# Nanobody substitutions against an AbiEii/AbiGii family protein

The target is the nucleotidyl transferase AbiEii/AbiGii toxin family protein from Ignavibacteria.

Target sequence, numbered sequentially from 1: MEDLFSKFLELTKELKNQQVEYVLIGGMAINLHGFARNTEDIDLFVQPDELNIEKLRTALFNVFHDEQLEEITINELEKYSVIRYGSEFGFFIDLITRIGEKFNYEDLRWNEMKIDDCVIRVADVETLYKLKEKTYREIDAMDLRFLQMKMKNKND

Starting nanobody (VHH), numbered the same way: EVQLVESGGGVVQPGGSLRLSCAASGSIRYVLTRAWYRQAPGKQRELVALINLAGDTDSADSVKGRFTISRVNAKDTVYLQMNSLRPEDTALYYCYMFRFQGSEAVPYWGQGTLVTVSS

Predicted starting complex, target first:
């Protein structure tokens, strides 16, 4: 049985093996911080340089074996705010190099989270809050409430 | 299918301690979140404490410093150590776990164990 979390871990191991510069954001990052809610995609904020995107393509290909992944180039990532890859397993990989005019890769703070033998770069709670704080979707409001709680507990 | 079973609830005087336990009736792989919730009569269910896959913990302000969540890797058992109990801690305490099954997010809830704090 192919489940989202097992495939996600396989991807994170390969991202580490290829030394891809990325930060996990979005719903899966919030799940890893402890908030249980549905997520149907894996959101990766990636450093937008040619060498890093080459490593990213290799990592994705080693997990998904899909020739369409060759179309993920630095030029395409410069054209679009999000490039979405639809996996044959029924979930999406979103590749992001900027969010609005405010967030580039260098603006993200992250910590390593160790799960089994996987080490994952996960956006910290403050970064996730900043990425979501100006949205009106109901699910984002619940995410924001959870993130606010975690930030308060971290500060005592 | 898989069910969560709480134990350890009871009646205790203010200032006392209790340790709640939660065990699954079968094996659950890759549980992302283990938590305790509670619900007092007439109130909404609220998060008490959680522990994630990496072992990081978090707790509600109202129990911070008094309650500690923990887990035992080998048995997939989660505990809530409750110290310095107060009358306002009186509630049904629910075990909660969350995992993905296929591409679907699946929550698991226990039936609850009653904690009563009274003099």
């Amino acid at each position: 049985m192919e489940d989202l979390f097992s495939k996600f871990l396989e991807l994170t191991k390969e991202l580490k093996n290829q030394q891809v510069e990325y930060v996990l954001i979005g719903g899966m990052a919030i799940n890893l911080h402890g908030f249980a809610r549905n997520t149907e995609d894996i959101d990766l904020f990636v450093q937008p340089d040619e060498l890093n995107i080459e490593k990213l393509r290799t990592a994705l290909f080693n997990v998904f074996h899909d020739e369409q992944l060759e179309e993920i180039t630095i030029n395409e990532l410069e054209k679009y705010s999000v490039i979405r890859y639809g996996s044959e397993f029924g979930f999406f990989i979103d590749l992001i190099t900027r969010i609005g005019e405010k967030f580039n890769y260098e603006d993200l703070r992250w910590n390593e989270m160790k799960i089994d033998d996987c080490v994952i770069r996960v956006a910290d709670v403050e970064t996730l809050y900043k990425l979501k704080e100006k949205t009106y979707r109901e699910i984002d409001a619940m995410d924001l409430r959870f993130l606010q709680m975690k930030m308060k507990n971290k500060n005592d | 299918e898989v069910q969560l079973v709480e134990s350890g609830g009871g009646v205790v005087q203010p200032g006392g301690s209790l340790r709640l336990s939660c065990a699954a009736s079968g094996s659950i792989r890759y549980v992302l979140t283990r938590a305790w919730y509670r619900q007092a009569p007439g109130k909404q269910r609220e998060l008490v404490a959680l522990i994630n896959l990496a072992g990081d913990t978090d707790s509600a302000d109202s129990v911070k410093g008094r309650f500690t969540i923990s887990r035992v890797n080998a048995k997939d058992t989660v505990y809530l150590q409750m110290n310095s109990l107060r009358p306002e801690d009186t509630a049904l305490y629910y075990c909660y776990m969350f995992r993905f099954q296929g591409s679907e997010a699946v929550p698991y809830w226990g039936q609850g164990t009653l904690v009563t704090v009274s003099s």

Every structure and every outcome described here comes from computation, not from a laboratory measurement.

## A105I

Problem: The baseline is the starting nanobody. Its Ala105, in CDR3, rests against target Asn38. The variant puts isoleucine there, a larger and still apolar side chain. How does its predicted binding compare?

Solution: The substitution is predicted to be neutral, so the baseline stays as it is. Ile105 contacts target Ala36, and its backbone hydrogen-bonds to Asn38. The contacts do not explain why this brings no predicted gain; possibly the new contact merely replaces the old one.

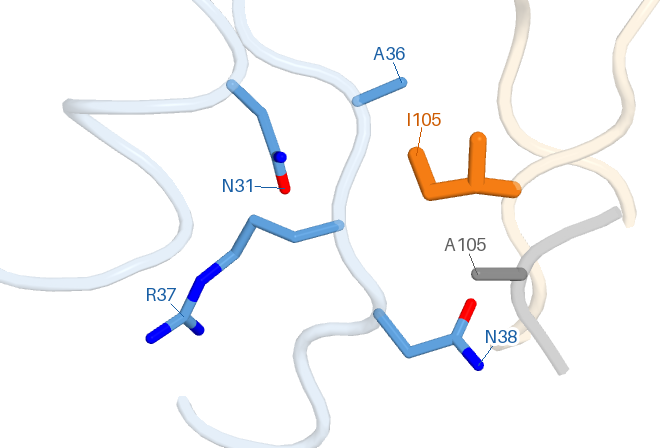
Close-up of A105I, with the old side chain in gray, the new one in orange and target residues including Ala36 and Asn38 in blue. In every panel, a dashed line is a polar contact in that particular model; the text counts only contacts that most of the models share.

## S103N/A105L

Problem: Two CDR3 positions change together. Ser103 makes only slight contact with target Leu4, while Ala105 sits against Asn38. Asparagine brings an amide to position 103, and leucine brings a larger apolar side chain to 105. What does the pair do?

Solution: The variant ranks better than the baseline, and both substitutions are carried forward. The Asn103 side chain hydrogen-bonds to the backbone of target Leu4, Phe89 and Gly90, and Leu105 reaches Ala36 and Arg37. The new polar contacts probably contribute, but the two changes are not separated here.

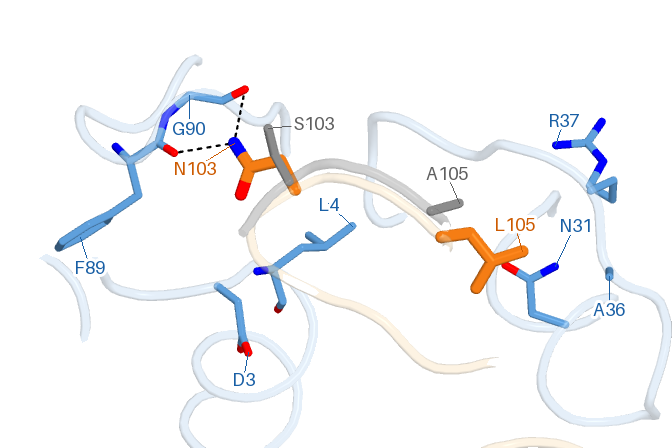
Close-up of S103N and A105L, with target residues including Leu4, Ala36, Phe89 and Gly90 drawn.

## L50F/N103R

Problem: Leu50, in CDR2, makes marginal contact with target Gly34 and Phe146. Asn103 holds the backbone of Leu4, Phe89 and Gly90 through its side chain. The variant places phenylalanine at 50 and arginine at 103. Are these larger side chains tolerated?

Solution: They are predicted to be strongly damaging as a pair, and the baseline is retained. Neither new side chain is placed with confidence, so there are no contacts to interpret. Arginine is much longer than asparagine and charged, which may not suit the space Asn103 occupies, but Phe50 could equally be responsible.

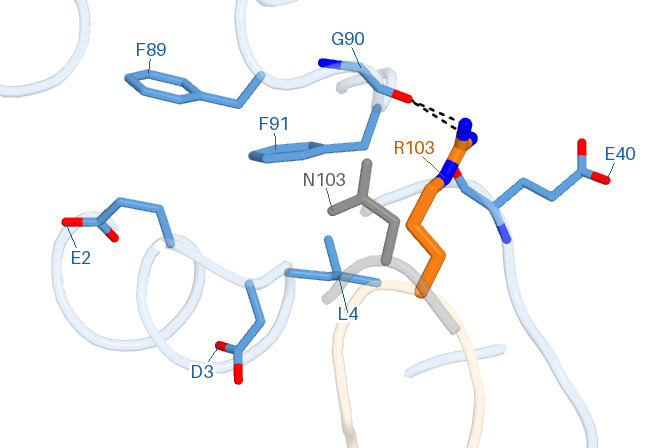
Close-up of N103R, with target residues including Leu4, Phe89 and Gly90 drawn.

## L53S/G102L

Problem: Leu53 in CDR2 lies against target Ile115. Gly102 in CDR3 shares a backbone-to-backbone hydrogen bond with Leu4. Serine makes position 53 smaller and polar, while leucine gives position 102 a bulky side chain. What happens to the ranking?

Solution: This variant ranks far worse, and neither substitution is kept. Ser53 still touches Ile115, and Leu102 keeps the backbone bond while adding contact with target Asp3. Nearby, however, Asn103 loses its bond to Gly90. One plausible factor is that small, polar serine offers less to apolar Ile115; the share owed to each change is unknown.

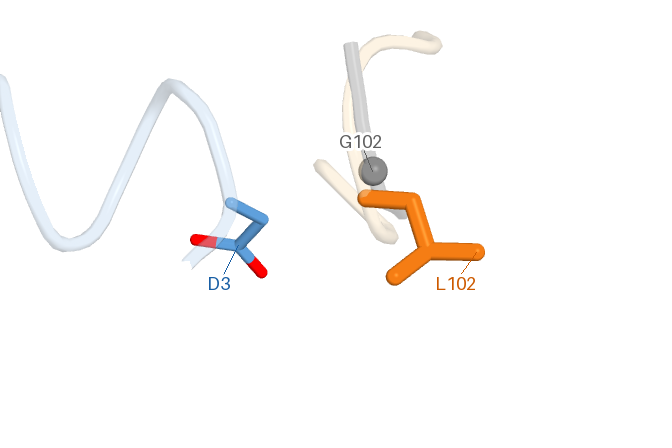
Close-up of G102L, with target residue Asp3 drawn.

## L53F/F100K

Problem: Leu53 again starts in contact with Ile115. Phe100, in CDR3, is surrounded by target Leu4, Phe5, Met28 and Thr39. The variant introduces phenylalanine at 53 and lysine at 100. Can a positive charge stand in for the aromatic ring?

Solution: The pair is expected to reduce affinity by a large margin, leaving the baseline unchanged. The model settles on no reliable position for either new side chain. A charged lysine is a poor chemical match for the mostly apolar residues around Phe100, which likely matters, although L53F may also contribute.

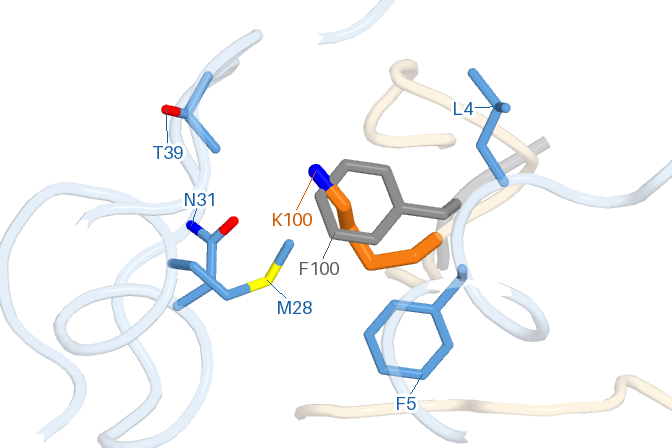
Close-up of F100K, with target residues including Leu4, Phe5, Met28 and Thr39 drawn.

## D58E

Problem: Asp58, in CDR2, forms a salt bridge with target Lys150, hydrogen-bonds to Asn153 and touches Met149. Glutamate keeps the negative charge but is one carbon longer. Is the extra length neutral?

Solution: No; the substitution is predicted to be deleterious, and Asp58 remains. Glu58 keeps the salt bridge with Lys150 but loses the contacts with Asn153 and Met149. Elsewhere, Phe100 no longer touches Thr39. The likely lesson is that length matters here as well as charge.

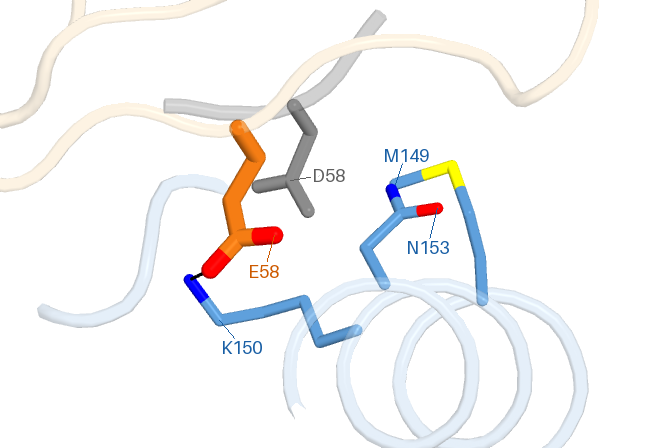
Close-up of D58E, with target residues Met149, Lys150 and Asn153 drawn.

## F98N/N103Y

Problem: Phe98 in CDR3 covers target Gly34, Phe35 and Ala36, and Asn103 bonds to the backbone of Leu4, Phe89 and Gly90. The variant swaps the aromatic ring at 98 for a small amide and places a ring at 103 instead. Does the exchange balance out?

Solution: It ranks worse than the baseline, and both changes are dropped. Asn98 hardly meets Ala36. Tyr103 lies against Leu4 and Phe89 but keeps only the hydrogen bond to the Phe89 backbone. Lost apolar contact at 98 and lost hydrogen bonds at 103 are both reasonable explanations, and this test cannot divide them.

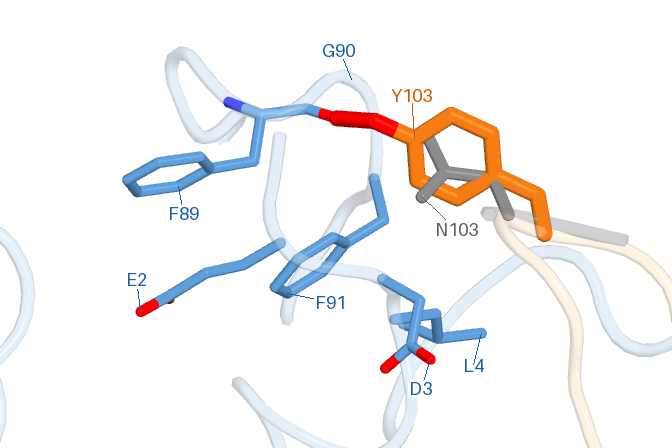
Close-up of N103Y, with target residues including Leu4, Phe89 and Gly90 drawn.

## L105E

Problem: Leu105, in CDR3, lies against target Ala36 and Arg37. Glutamate is of roughly similar size but negatively charged. With an arginine close by, how does the charge fare?

Solution: This single substitution is predicted to be highly deleterious, so Leu105 stays. Glu105 has no dependable modelled position, and no salt bridge with Arg37 can be claimed. Probably the charge is poorly suited to a spot where leucine makes apolar contact with Ala36.

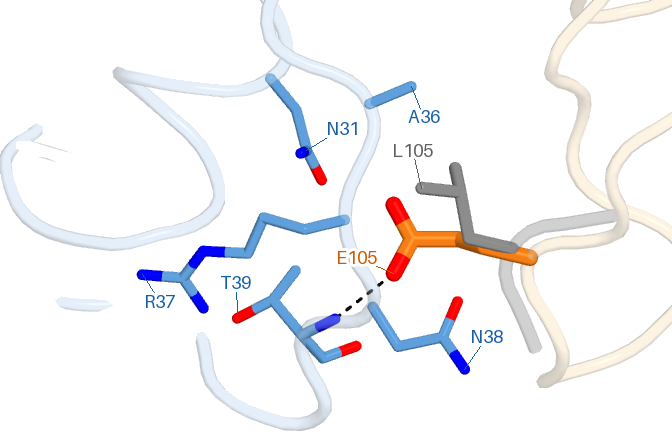
Close-up of L105E, with target residues including Ala36 and Arg37 drawn.

## D58G/G102L

Problem: Asp58 pairs with Lys150, hydrogen-bonds to Asn153 and touches Met149, while Gly102 joins Leu4 backbone to backbone. Glycine removes the side chain at 58, and leucine adds one at 102. What is the combined effect?

Solution: The variant ranks far below the baseline, which is kept. Neither altered residue is confidently placed. Glycine cannot supply the charge that meets Lys150, a likely part of the loss, but the leucine at 102 prevents a clean assignment.

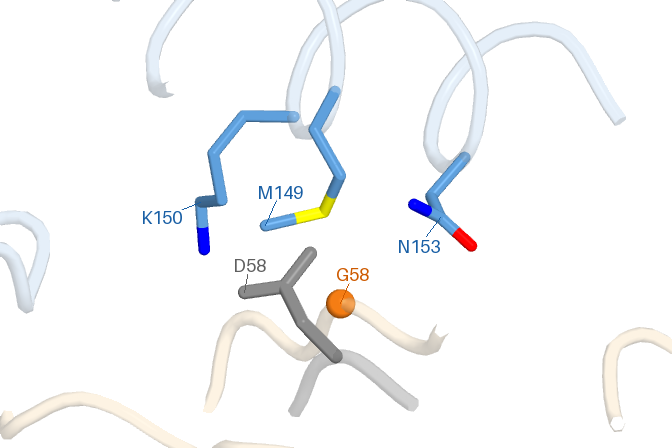
Close-up of D58G, with target residues Met149, Lys150 and Asn153 drawn.

## N52T/F98L

Problem: Asn52, in CDR2, touches target His33 and hydrogen-bonds to its backbone. Phe98 covers Gly34, Phe35 and Ala36. Threonine at 52 is still polar, and leucine at 98 is still apolar. Are these milder replacements tolerated?

Solution: Together they are predicted to be severely damaging, and neither is retained. Thr52 only grazes Gly34, and Leu98 keeps Ala36 alone. The binder's Thr33 also loses its contacts with Gly34. Leucine lacks the broad aromatic ring of phenylalanine, which may explain part of the lost coverage.

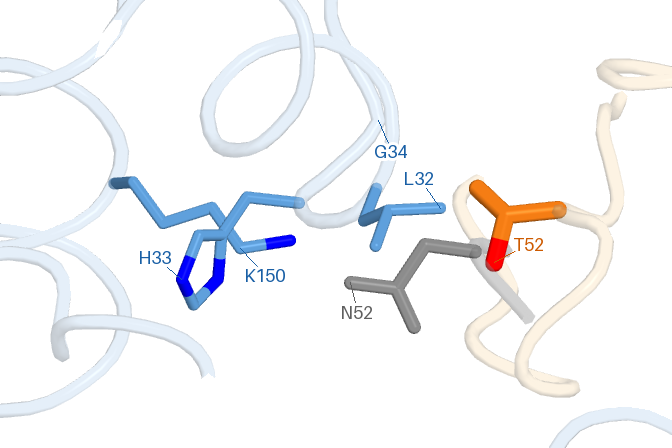
Close-up of N52T, with target residues including His33 and Gly34 drawn.

## N52L/L53I

Problem: The same Asn52, bonded to the His33 backbone, now becomes leucine, which cannot make that side-chain hydrogen bond. Beside it, Leu53, in contact with Ile115, becomes isoleucine. How does a more apolar CDR2 rank?

Solution: It ranks far better, and both substitutions join the baseline. Leu52 still rests against His33, and Ile53 touches both Phe5 and Ile115. The binder's Leu32 gains target Asn31 and Leu32, and Phe98 gains Asn31. These gains come despite the loss of the salt bridge between Asp58 and Lys150. Greater apolar contact is the likely reason, with credit shared between the two changes.

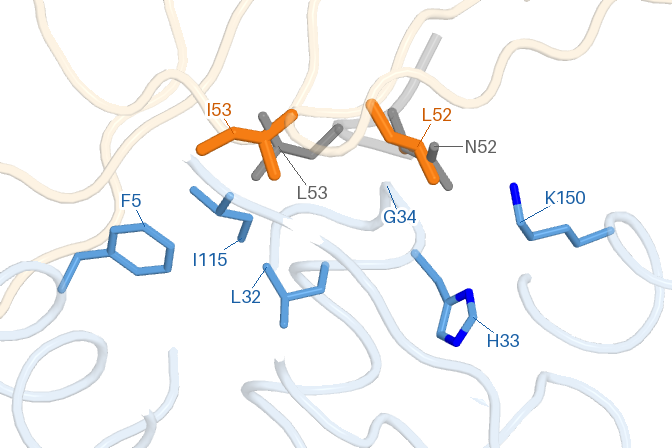
Close-up of N52L and L53I, with target residues including Phe5, His33 and Ile115 drawn.

## N103G

Problem: Asn103 touches Leu4 and hydrogen-bonds to the backbone of Leu4, Phe89 and Gly90. Glycine takes the side chain away and changes nothing else. How much rests on that amide?

Solution: A great deal, by prediction: the variant ranks far worse, and Asn103 stays. Gly103 has only faint contact with Leu4 and Thr39. The binder's Tyr30 also loses a hydrogen bond to target Asp116. Because this is a lone substitution, the loss can be traced to position 103, most likely to the missing side-chain hydrogen bonds.

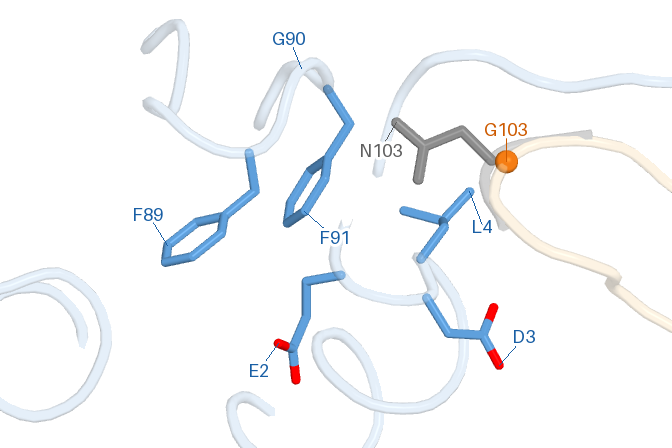
Close-up of N103G, with target residues including Leu4, Phe89 and Gly90 drawn.

## P107E

Problem: Pro107, near the end of CDR3, has no steady contact with the target. Glutamate is flexible and negatively charged. Does this quiet position affect the prediction?

Solution: The substitution is predicted to be advantageous and is carried forward. Glu107 touches target Ala36, and Phe100 gains Asn31, while the binder's Thr33 loses Gly34 and Leu105 loses Asn31. These modest exchanges do not clearly explain the improvement.

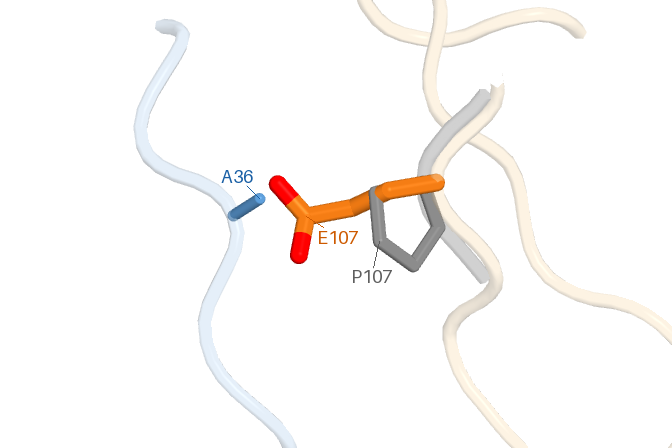
Close-up of P107E, with target residue Ala36 drawn.

## F98N/N103I

Problem: Phe98 now covers Asn31, Gly34, Phe35 and Ala36, and Asn103 keeps its three backbone partners. The variant places asparagine at 98 and isoleucine at 103. Can an apolar side chain replace the amide?

Solution: The pair is expected to reduce affinity, so the baseline is unchanged. Asn98 has little contact with Ala36, and Ile103 turns up against Glu40 instead. Isoleucine's side chain cannot form the hydrogen bonds that Asn103 makes, a probable contributor alongside the lost ring at 98. Glu107 also loses Ala36.

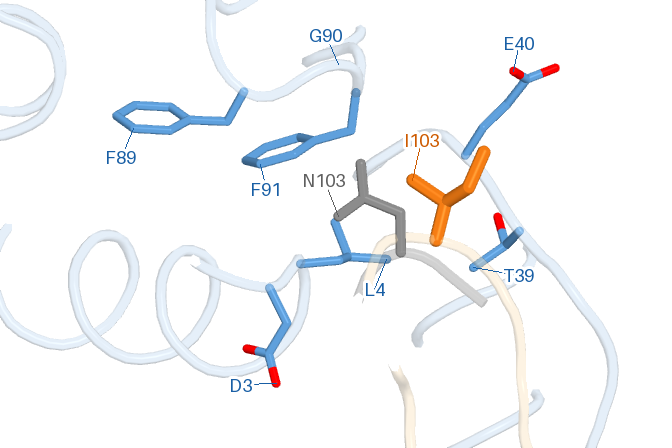
Close-up of N103I, with target residues including Leu4, Glu40, Phe89 and Gly90 drawn.

## L32A/L105F

Problem: The binder's Leu32, in CDR1, lies against target Phe5 and Asn31. Leu105 touches Ala36, and its backbone hydrogen-bonds to Asn38. Alanine shrinks position 32, while phenylalanine enlarges position 105. Where does this leave the ranking?

Solution: Far below the baseline, so neither change is adopted. Both new side chains lack a trustworthy placement. Alanine offers less apolar surface to Phe5, which may weaken the contact, but the effect of Phe105 cannot be separated.

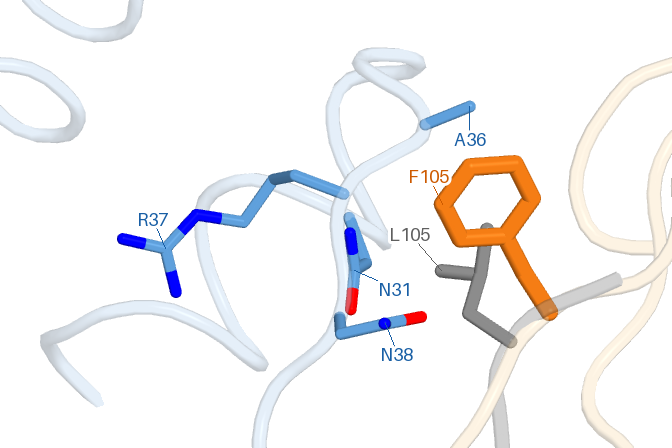
Close-up of L105F, with target residues including Ala36, Arg37 and Asn38 drawn.

## The final design

The overall best design carries S103N/A105L, N52L/L53I and P107E, and is predicted to bind far better than the starting nanobody.

Final sequence: EVQLVESGGGVVQPGGSLRLSCAASGSIRYVLTRAWYRQAPGKQRELVALILIAGDTDSADSVKGRFTISRVNAKDTVYLQMNSLRPEDTALYYCYMFRFQGNELVEYWGQGTLVTVSS

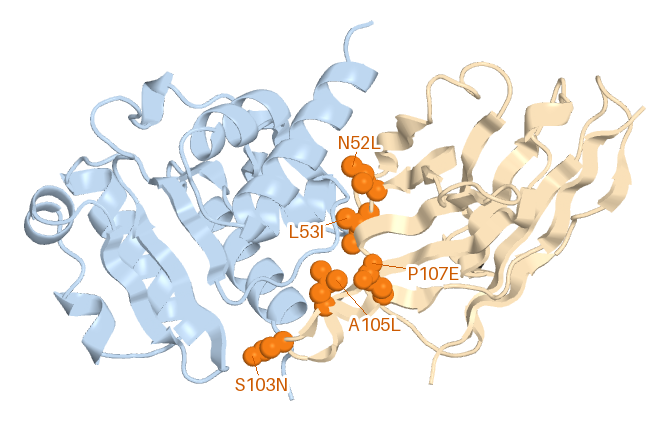
The whole final complex, with the target in pale blue, the binder in pale orange and the side chains that differ from the start as orange spheres.

## What this target wants from a binder

The predictions favor apolar side chains facing the target's Phe5, His33 and Ile115: leucine at binder positions 32 and 52, and isoleucine at 53. They also favor phenylalanine at 98, over Asn31 to Ala36, and at 100, among Leu4, Phe5 and Met28. Replacements at 32, 98 and 100 all rank worse, but always alongside another change.

Position 103 calls for a side chain that can hydrogen-bond to the backbone of Leu4, Phe89 and Gly90. Asparagine does this, and the glycine test supports its importance directly. At 105, leucine is favored and glutamate is clearly disfavored; isoleucine is neutral relative to the original alanine, and phenylalanine is tested only in company.

Glycine at 102 seems worth keeping, since both variants with leucine there rank far worse, though each carries a second change. Aspartate at 58 outranks glutamate, yet its salt bridge is absent from the model of the much-improved CDR2 variant, so that bridge may not be essential. Glutamate at 107 is favored for reasons the contacts leave open.

Above all, the predictions advise against putting charge into the apolar contacts or giving up the Asn103 side chain.